Sixteen positions of chemistry

Mutating a nanobody against L-rhamnose mutarotase

The target was L-rhamnose mutarotase from Actinomycetes: METVALHTRLKPGQEEAYEAAHARIPDDLDAALRAAGVRSWRIWRSGLDLFHVVEVDDYAAMMEKMHGHPADIPWQEKMDEFLDAPLDYDSGSSAAKFVWELP

The starting nanobody, numbered sequentially along its chain, was: QVQLQESGGGLVQAGGSLRLSCAVSGSISRILFYGWYRQAPGKQREFVASITRRGSIRYRDSVKGRFTISRDNAKNTVYLQMNSLKPEDTAVYYCNAIAFIDEEDGTAEEYWGQGTQVTVSS

Computed backbone of the complex, before any changes:
Amino acid sequence: METVALHTRLKPGQEEAYEAAHARIPDDLDAALRAAGVRSWRIWRSGLDLFHVVEVDDYAAMMEKMHGHPADIPWQEKMDEFLDAPLDYDSGSSAAKFVWELP
Amino acid sequence: QVQLQESGGGLVQAGGSLRLSCAVSGSISRILFYGWYRQAPGKQREFVASITRRGSIRYRDSVKGRFTISRDNAKNTVYLQMNSLKPEDTAVYYCNAIAFIDEEDGTAEEYWGQGTQVTVSS
Repeated sequence: METVALHTRLKPGQEEAYEAAHARIPDDLDAALRAAGVRSWRIWRSGLDLFHVVEVDDYAAMMEKMHGHPADIPWQEKMDEFLDAPLDYDSGSSAAKFVWELP
Repeated sequence: QVQLQESGGGLVQAGGSLRLSCAVSGSISRILFYGWYRQAPGKQREFVASITRRGSIRYRDSVKGRFTISRDNAKNTVYLQMNSLKPEDTAVYYCNAIAFIDEEDGTAEEYWGQGTQVTVSS
């Protein structure tokens, strides 16, 4: 079980469209994420900044399973319309560094 | 109706080269993803290479530096240039494409070719 923090950023003016798209994600995407080991995925927005917290069995394995997935490919195409830079599964450029927790 | 047709397979000696082609035909909207996969007898199908609509390219580690994926968007065709071939590259190679059925709801469909045999002799 891993907890991964991600940061992404919206293009100006895409805030409402992004939120509307996440009101209900496609059923096949939901199923694919769960089958890839995602237990929860939460997103917060502050201005144009998006903060993700992902609880997943194995983040690297999840990325491998989602690569080229027919449910993910069209979703990433749609997200490219909203995001200033795409979520990058390969380089981890969206990943936030863990700093601290109060247990 | 969408069809994928691979060509360019065959028998080649180790160290040789082959170029695979896959042409996508039929009533298609936008192709978002091309992939090459392979399957040797008795083994699971494995990823080889991919290219997205925006040009992001990925390779299986064992082929990186030897294989090159490319595409010609005007012809709806994806290619796999395979250099420095090894006996372990012997497999049936499959072309894969993902394209929109309905762009408004984001529905896409995955299409597969019939496969082309690549045999690398030692």

All structures and binding outcomes here were computed, and none was measured.

We began with F33Y/A108G. The nanobody's F33, in CDR1, rested against target G68 and I73, and A108, in CDR3, against target P74. The pair came out ahead in the prediction and became the baseline. Y33 kept the same neighbors, while G108 only grazed P70 and P74. Nearby in CDR3, E104 gained a backbone hydrogen bond to target K78, G106 gained one to W75, and T107 reached P26. Glycine may have let the loop settle differently, though the two mutations were not tested separately.

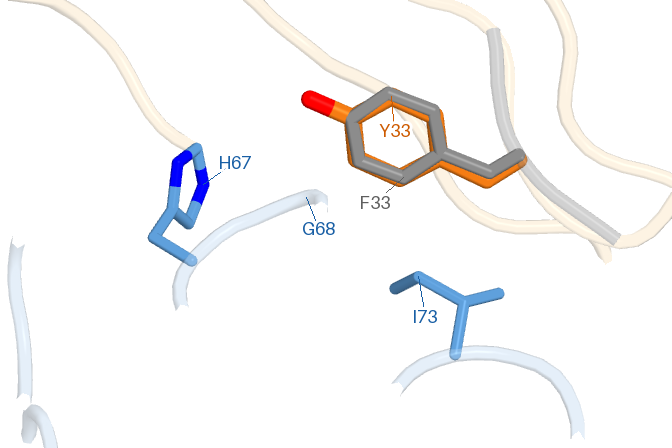
F33Y beside target H67, G68 and I73, with the old side chain gray, the new one orange and target residues blue. Each close-up shows one of several predicted models, with close polar atoms joined by dashes; the text follows the consensus of the predictions, so the two can differ.

Round two was L32I, at a CDR1 leucine lying against target I73, P74 and E77. Computed binding was essentially unchanged, and the baseline stayed. Isoleucine touched the same residues, so this helical surface apparently accepted either shape of hydrocarbon side chain.

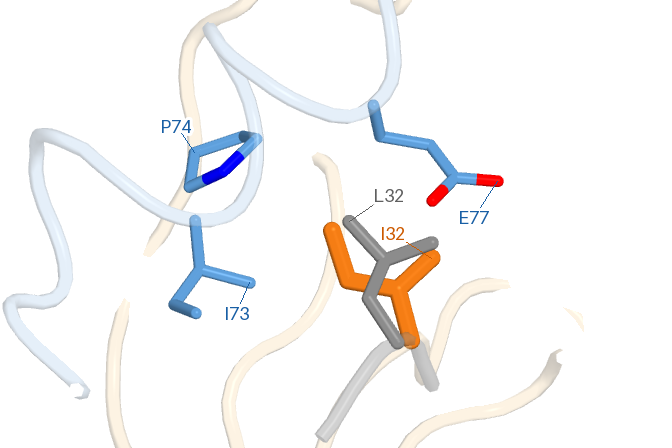
L32I with target I73, P74 and E77.

Next came Y33N/R58K/G106E/T107Y. Y33 sat on target G68 and I73, and R58, in CDR2, contacted H67 and D90, with a hydrogen bond to the first and a salt bridge to the second. G106 bonded to the backbone of W75, and T107 touched P26. Computed binding fell steeply. The variant could not be placed reliably on the target, so there were no new contacts to read. Losing the ring at 33 could have mattered, but so could any of the other changes.

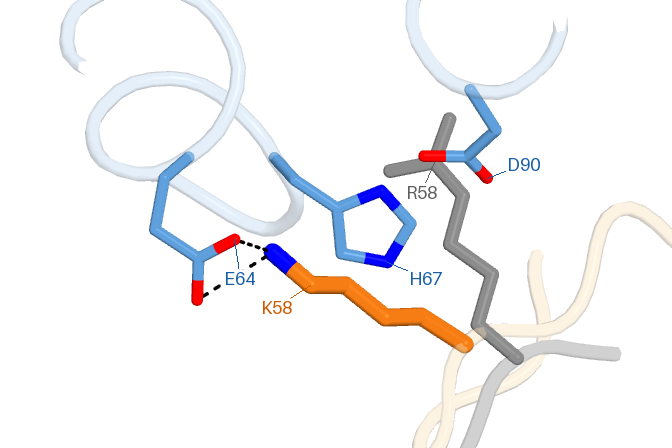
R58K near target E64, H67 and D90.

In round four, T107R/G108P replaced the threonine on target P26 and the glycine skimming P70 and P74. This came out far behind in the prediction. P108 met P74, but R107 found no lasting partner, and the nanobody shifted on the target. Its R54 traded a salt bridge with D80 for one with E81, F100 left E77, and E104 lost its bond to K78. Proline restricts the backbone and may have forced a poorer loop shape, although the arginine could share the blame.

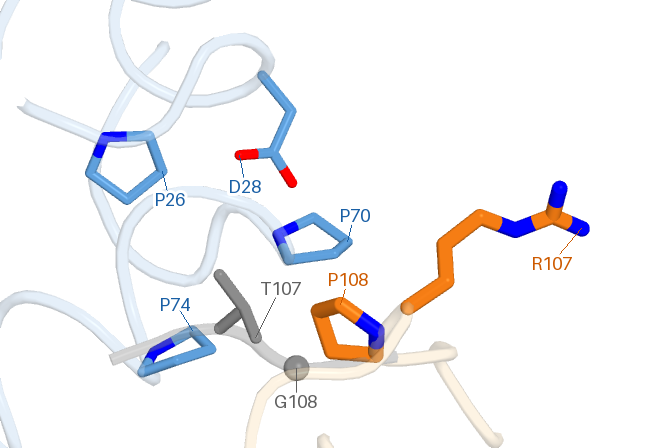
T107R/G108P with target P26, D28, P70 and P74.

Round five combined R30K/G106L/G108A/E110D. R30 had no regular target contact, G106 had its backbone bond to W75, G108 lightly brushed P70 and P74, and E110 leaned on P70. The prediction came out about level, so none was kept. L106 now nestled against target P26, W75 and K78, A108 touched P74, D110 stayed on P70, and K30 remained free. Meanwhile, the backbone bonds to W75 and K78 went, as did the contacts of F100 with E77 and T107 with P26. New packing plausibly offset those losses.

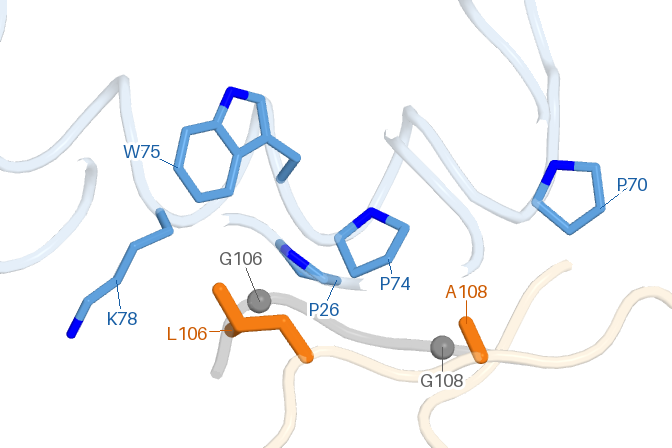
G106L/G108A among target P26, P70, P74, W75 and K78.

Then came S50E/F100L/E103D/T107S. S50, in CDR2, was just within reach of target H67, and E103 of K78, while F100 covered P74 and E77 and T107 touched P26. The variant landed far behind in the prediction, with no trustworthy bound arrangement. A larger, charged residue at 50 might have been hard to accommodate beside H67, but that was only a guess with so much changed together.

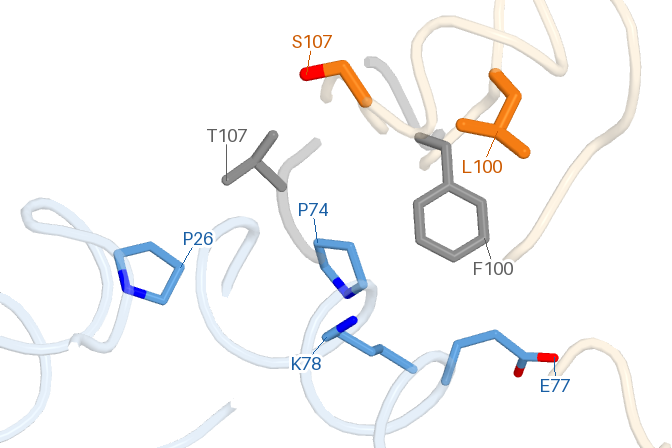
F100L/T107S overlaid on the baseline pose, with target P26, P74, E77 and K78.

Round seven tried R58K alone, at the arginine that lay against target H67 and D90, hydrogen bonding to the histidine and pairing with the aspartate. Computed binding went up, and K58 joined the baseline. Lysine kept the packing and the salt bridge, though not the hydrogen bond. The contacts did not explain the gain, but perhaps the slimmer cation fitted more easily. This also suggested that R58K had not caused the drop in round three.

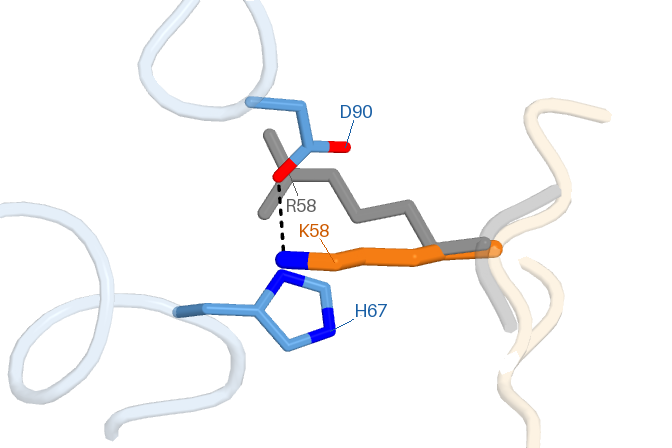
R58K with target H67 and D90.

With G106L/T107K, we returned to the glycine bonded to target W75 and the threonine on P26. Computed binding hardly moved, and the baseline held. L106 again lay against P26, W75 and K78, and K107 formed a salt bridge with target D28. The nanobody's Y33 also gained a hydrogen bond to H67, and R53 leaned on E77. However, the backbone bonds from 104 and 106 disappeared, so this looked like an even exchange of one grip for another.

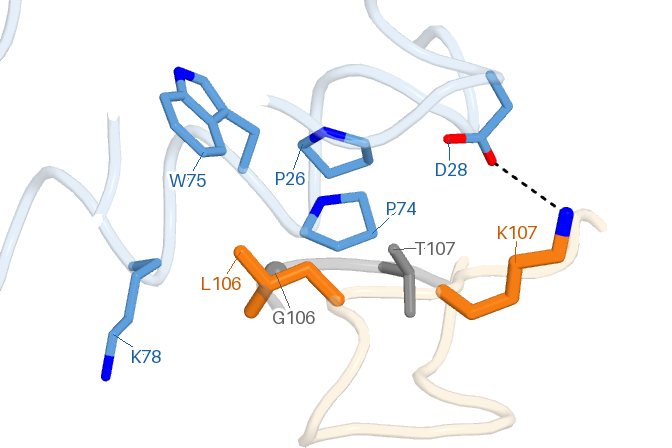
G106L/T107K with target P26, D28, P74, W75 and K78.

Round nine was K58Y/E104W. K58 lay against target H67 and D90, salt-bridged to the latter, and E104 had its backbone bond to K78. Computed binding dropped sharply. Y58 kept both neighbors but had no charge to offer D90, and W104 merely rested on K78. Since the bond at 104 had been lost in rounds five and eight without a net penalty, the missing salt bridge or the added bulk seemed the likelier cause.

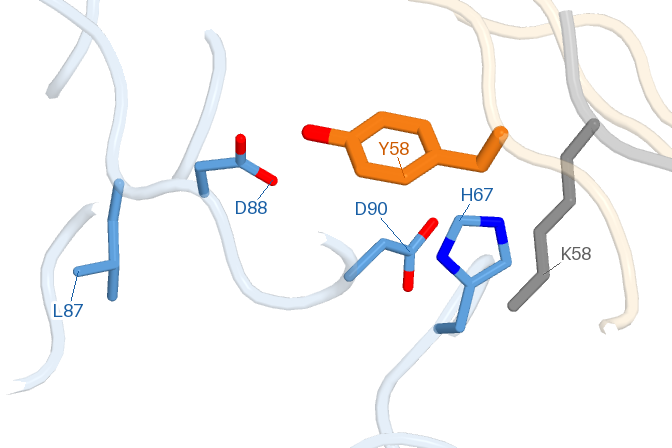
K58Y near target H67, L87, D88 and D90.

S50W/E104F/G106F/G108Y then introduced aromatic rings. In this baseline, S50 hydrogen bonded to target H67, E104 and G106 made backbone bonds to K78 and W75, and G108 grazed D28, P70 and P74. The prediction put the variant far behind, and no convincing complex emerged. Large rings in place of a serine and two glycines probably crowded the interface, though no single culprit could be identified.

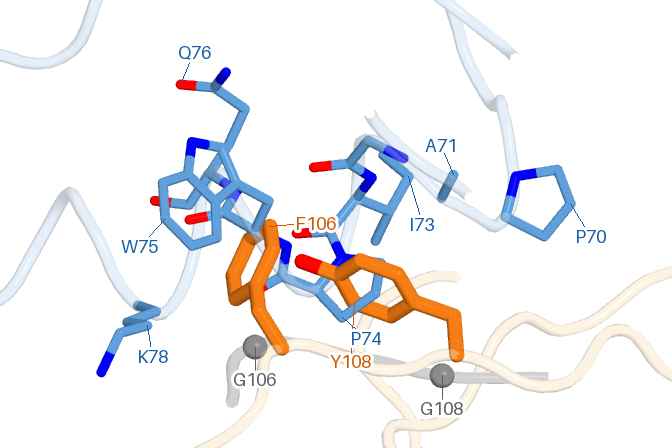
G106F/G108Y overlaid on the baseline pose, with target residues including P70, P74, W75 and K78.

Round eleven brought L32I/R54V/T107N/G108A. L32 touched target I73, P74 and E77, and R54, in CDR2, formed salt bridges with E77 and D80. T107 sat on P26, and G108 skimmed D28, P70 and P74. Computed binding went down a long way. I32 kept its contacts and A108 met P74, but V54 scarcely reached D80, N107 had no steady partner, and the backbone bonds to W75 and K78 were lost. L32I had been neutral earlier, and removing the positive charge facing that acidic patch was a plausible contributor.

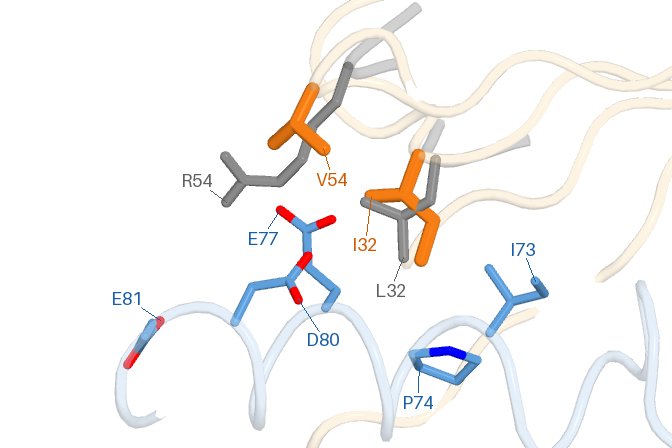
L32I/R54V with target I73, P74, E77, D80 and E81.

Next, T107K by itself replaced the threonine resting on target P26. It came out behind in the prediction and was dropped. The lysine stayed on P26 and made no salt bridge with D28. Round eight had differed only by including L106, so the leucine seemed to help the lysine find its acidic partner, perhaps by repositioning the loop.

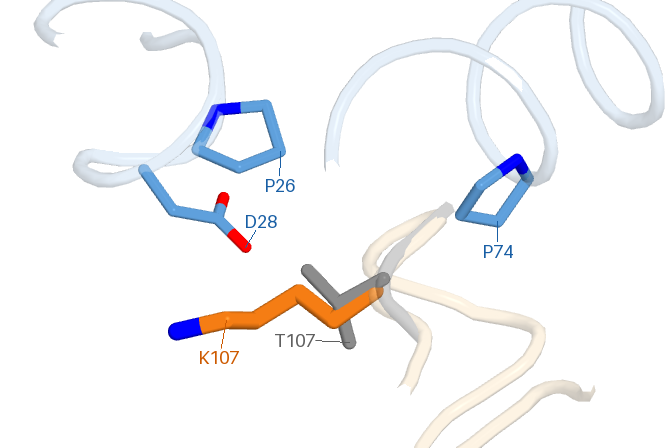
T107K with target P26, D28 and P74.

Round thirteen, D105W, changed a CDR3 aspartate on the fringe of target P26, W75 and K78. Computed binding stayed about the same, as did the baseline. Tryptophan made equally faint contact, suggesting that this side chain pointed mostly away from the target, where its size and charge mattered little.

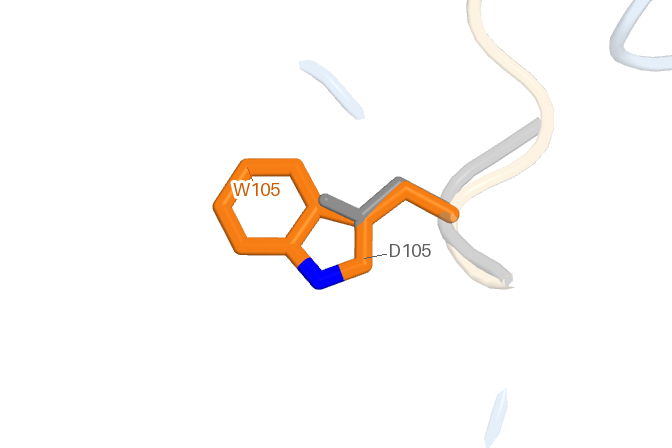
D105W, with no target residue close enough to be drawn.

In R54F/E104M/G106S/G108P, the outgoing arginine paired with target E77 and D80, E104 and G106 bonded through the backbone to K78 and W75, and G108 brushed D28, P70 and P74. This variant fell far behind in the prediction and had no dependable pose. Losing the charge at 54 and placing proline at 108 had each featured in an earlier large drop, which made both suspects without isolating either.

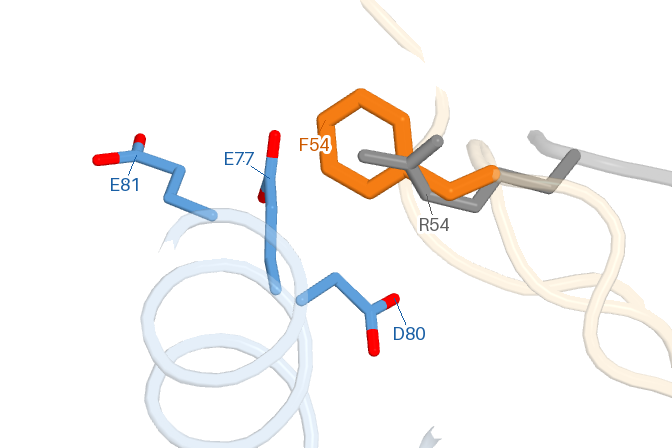
R54F facing target E77, D80 and E81.

Round fifteen was R30P/F100L/G106L/T107K. R30 had no steady partner, F100 covered target P74 and E77, G106 bonded to W75, and T107 touched P26. Computed binding rose, and all four mutations entered the baseline. L106 lay against P26, W75 and K78, K107 paired with D28, L100 touched only P74, and P30 stayed off the target. Y33 hydrogen bonded to H67, and G108 gained a backbone bond to P70. In return, the backbone bonds to W75 and K78 went, L32 left E77, and R54 rested on E77 without a salt bridge. G106L/T107K had been neutral in round eight, so the gain needed R30P, F100L or both. Proline might have steadied CDR1, or the smaller leucine might have let CDR3 settle closer.

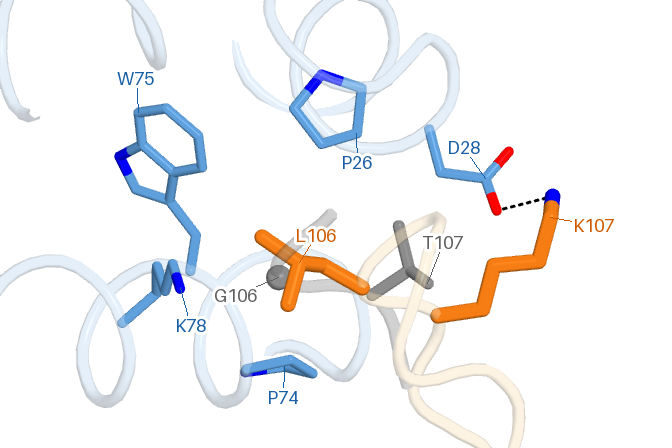
G106L/T107K beside target P26, D28, P74, W75 and K78.

Round sixteen tried Y33F/I57T/K107T/G108A. Y33 hydrogen bonded to target H67 while lying on G68 and I73, I57 had no regular contact, K107 paired with D28, and G108 bonded to the backbone of P70. Computed binding went down heavily. F33 kept its packing but lacked the hydroxyl for H67, neither threonine held the target, and A108 touched P74 without the bond to P70. R54 also slipped off E77, and L100 off P74. Losing those polar links together probably loosened the interface.

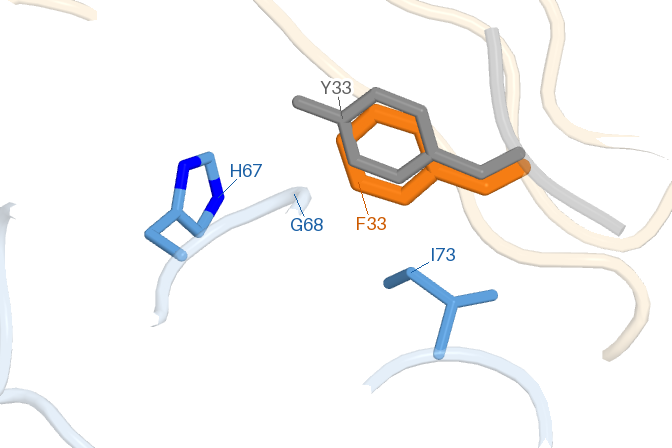
Y33F with target H67, G68 and I73.

The best design was therefore the one from round fifteen, carrying R30P/F33Y/R58K/F100L/G106L/T107K/A108G. It came out far ahead of the start in the prediction, with a confidently modelled interface.

Its sequence was: QVQLQESGGGLVQAGGSLRLSCAVSGSISPILYYGWYRQAPGKQREFVASITRRGSIKYRDSVKGRFTISRDNAKNTVYLQMNSLKPEDTAVYYCNAIALIDEEDLKGEEYWGQGTQVTVSS

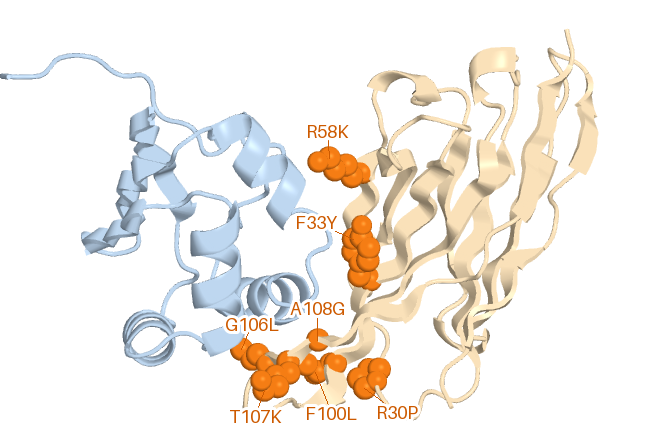
The final complex, with the target pale blue, the nanobody pale orange and side chains that differ from the start as orange spheres.

So what did this target want? The predictions favored a largely nonpolar center, with the nanobody's L32, Y33, I98 and L100 covering the patch formed by target G68, P70, I73 and P74. Isoleucine served as well as leucine at 32. F47 and the Y33 hydroxyl met target H67, and E110 rested on P70. Around that center, they favored positive side chains facing the target's acids: R53 at E77, R54 at D80 despite the nearby target K11, and lysine rather than arginine at 58 for D90.

In CDR3, the predictions favored glycine at 108, whose backbone could bond to target P70, and leucine at 106 against P26, W75 and K78. Lysine at 107 reached D28 only alongside that leucine, while tryptophan at 105 added nothing. The changes to avoid, all seen only in combinations, were removing the charge at 54 or 58, putting large side chains at 50, and placing proline or an aromatic ring at 108.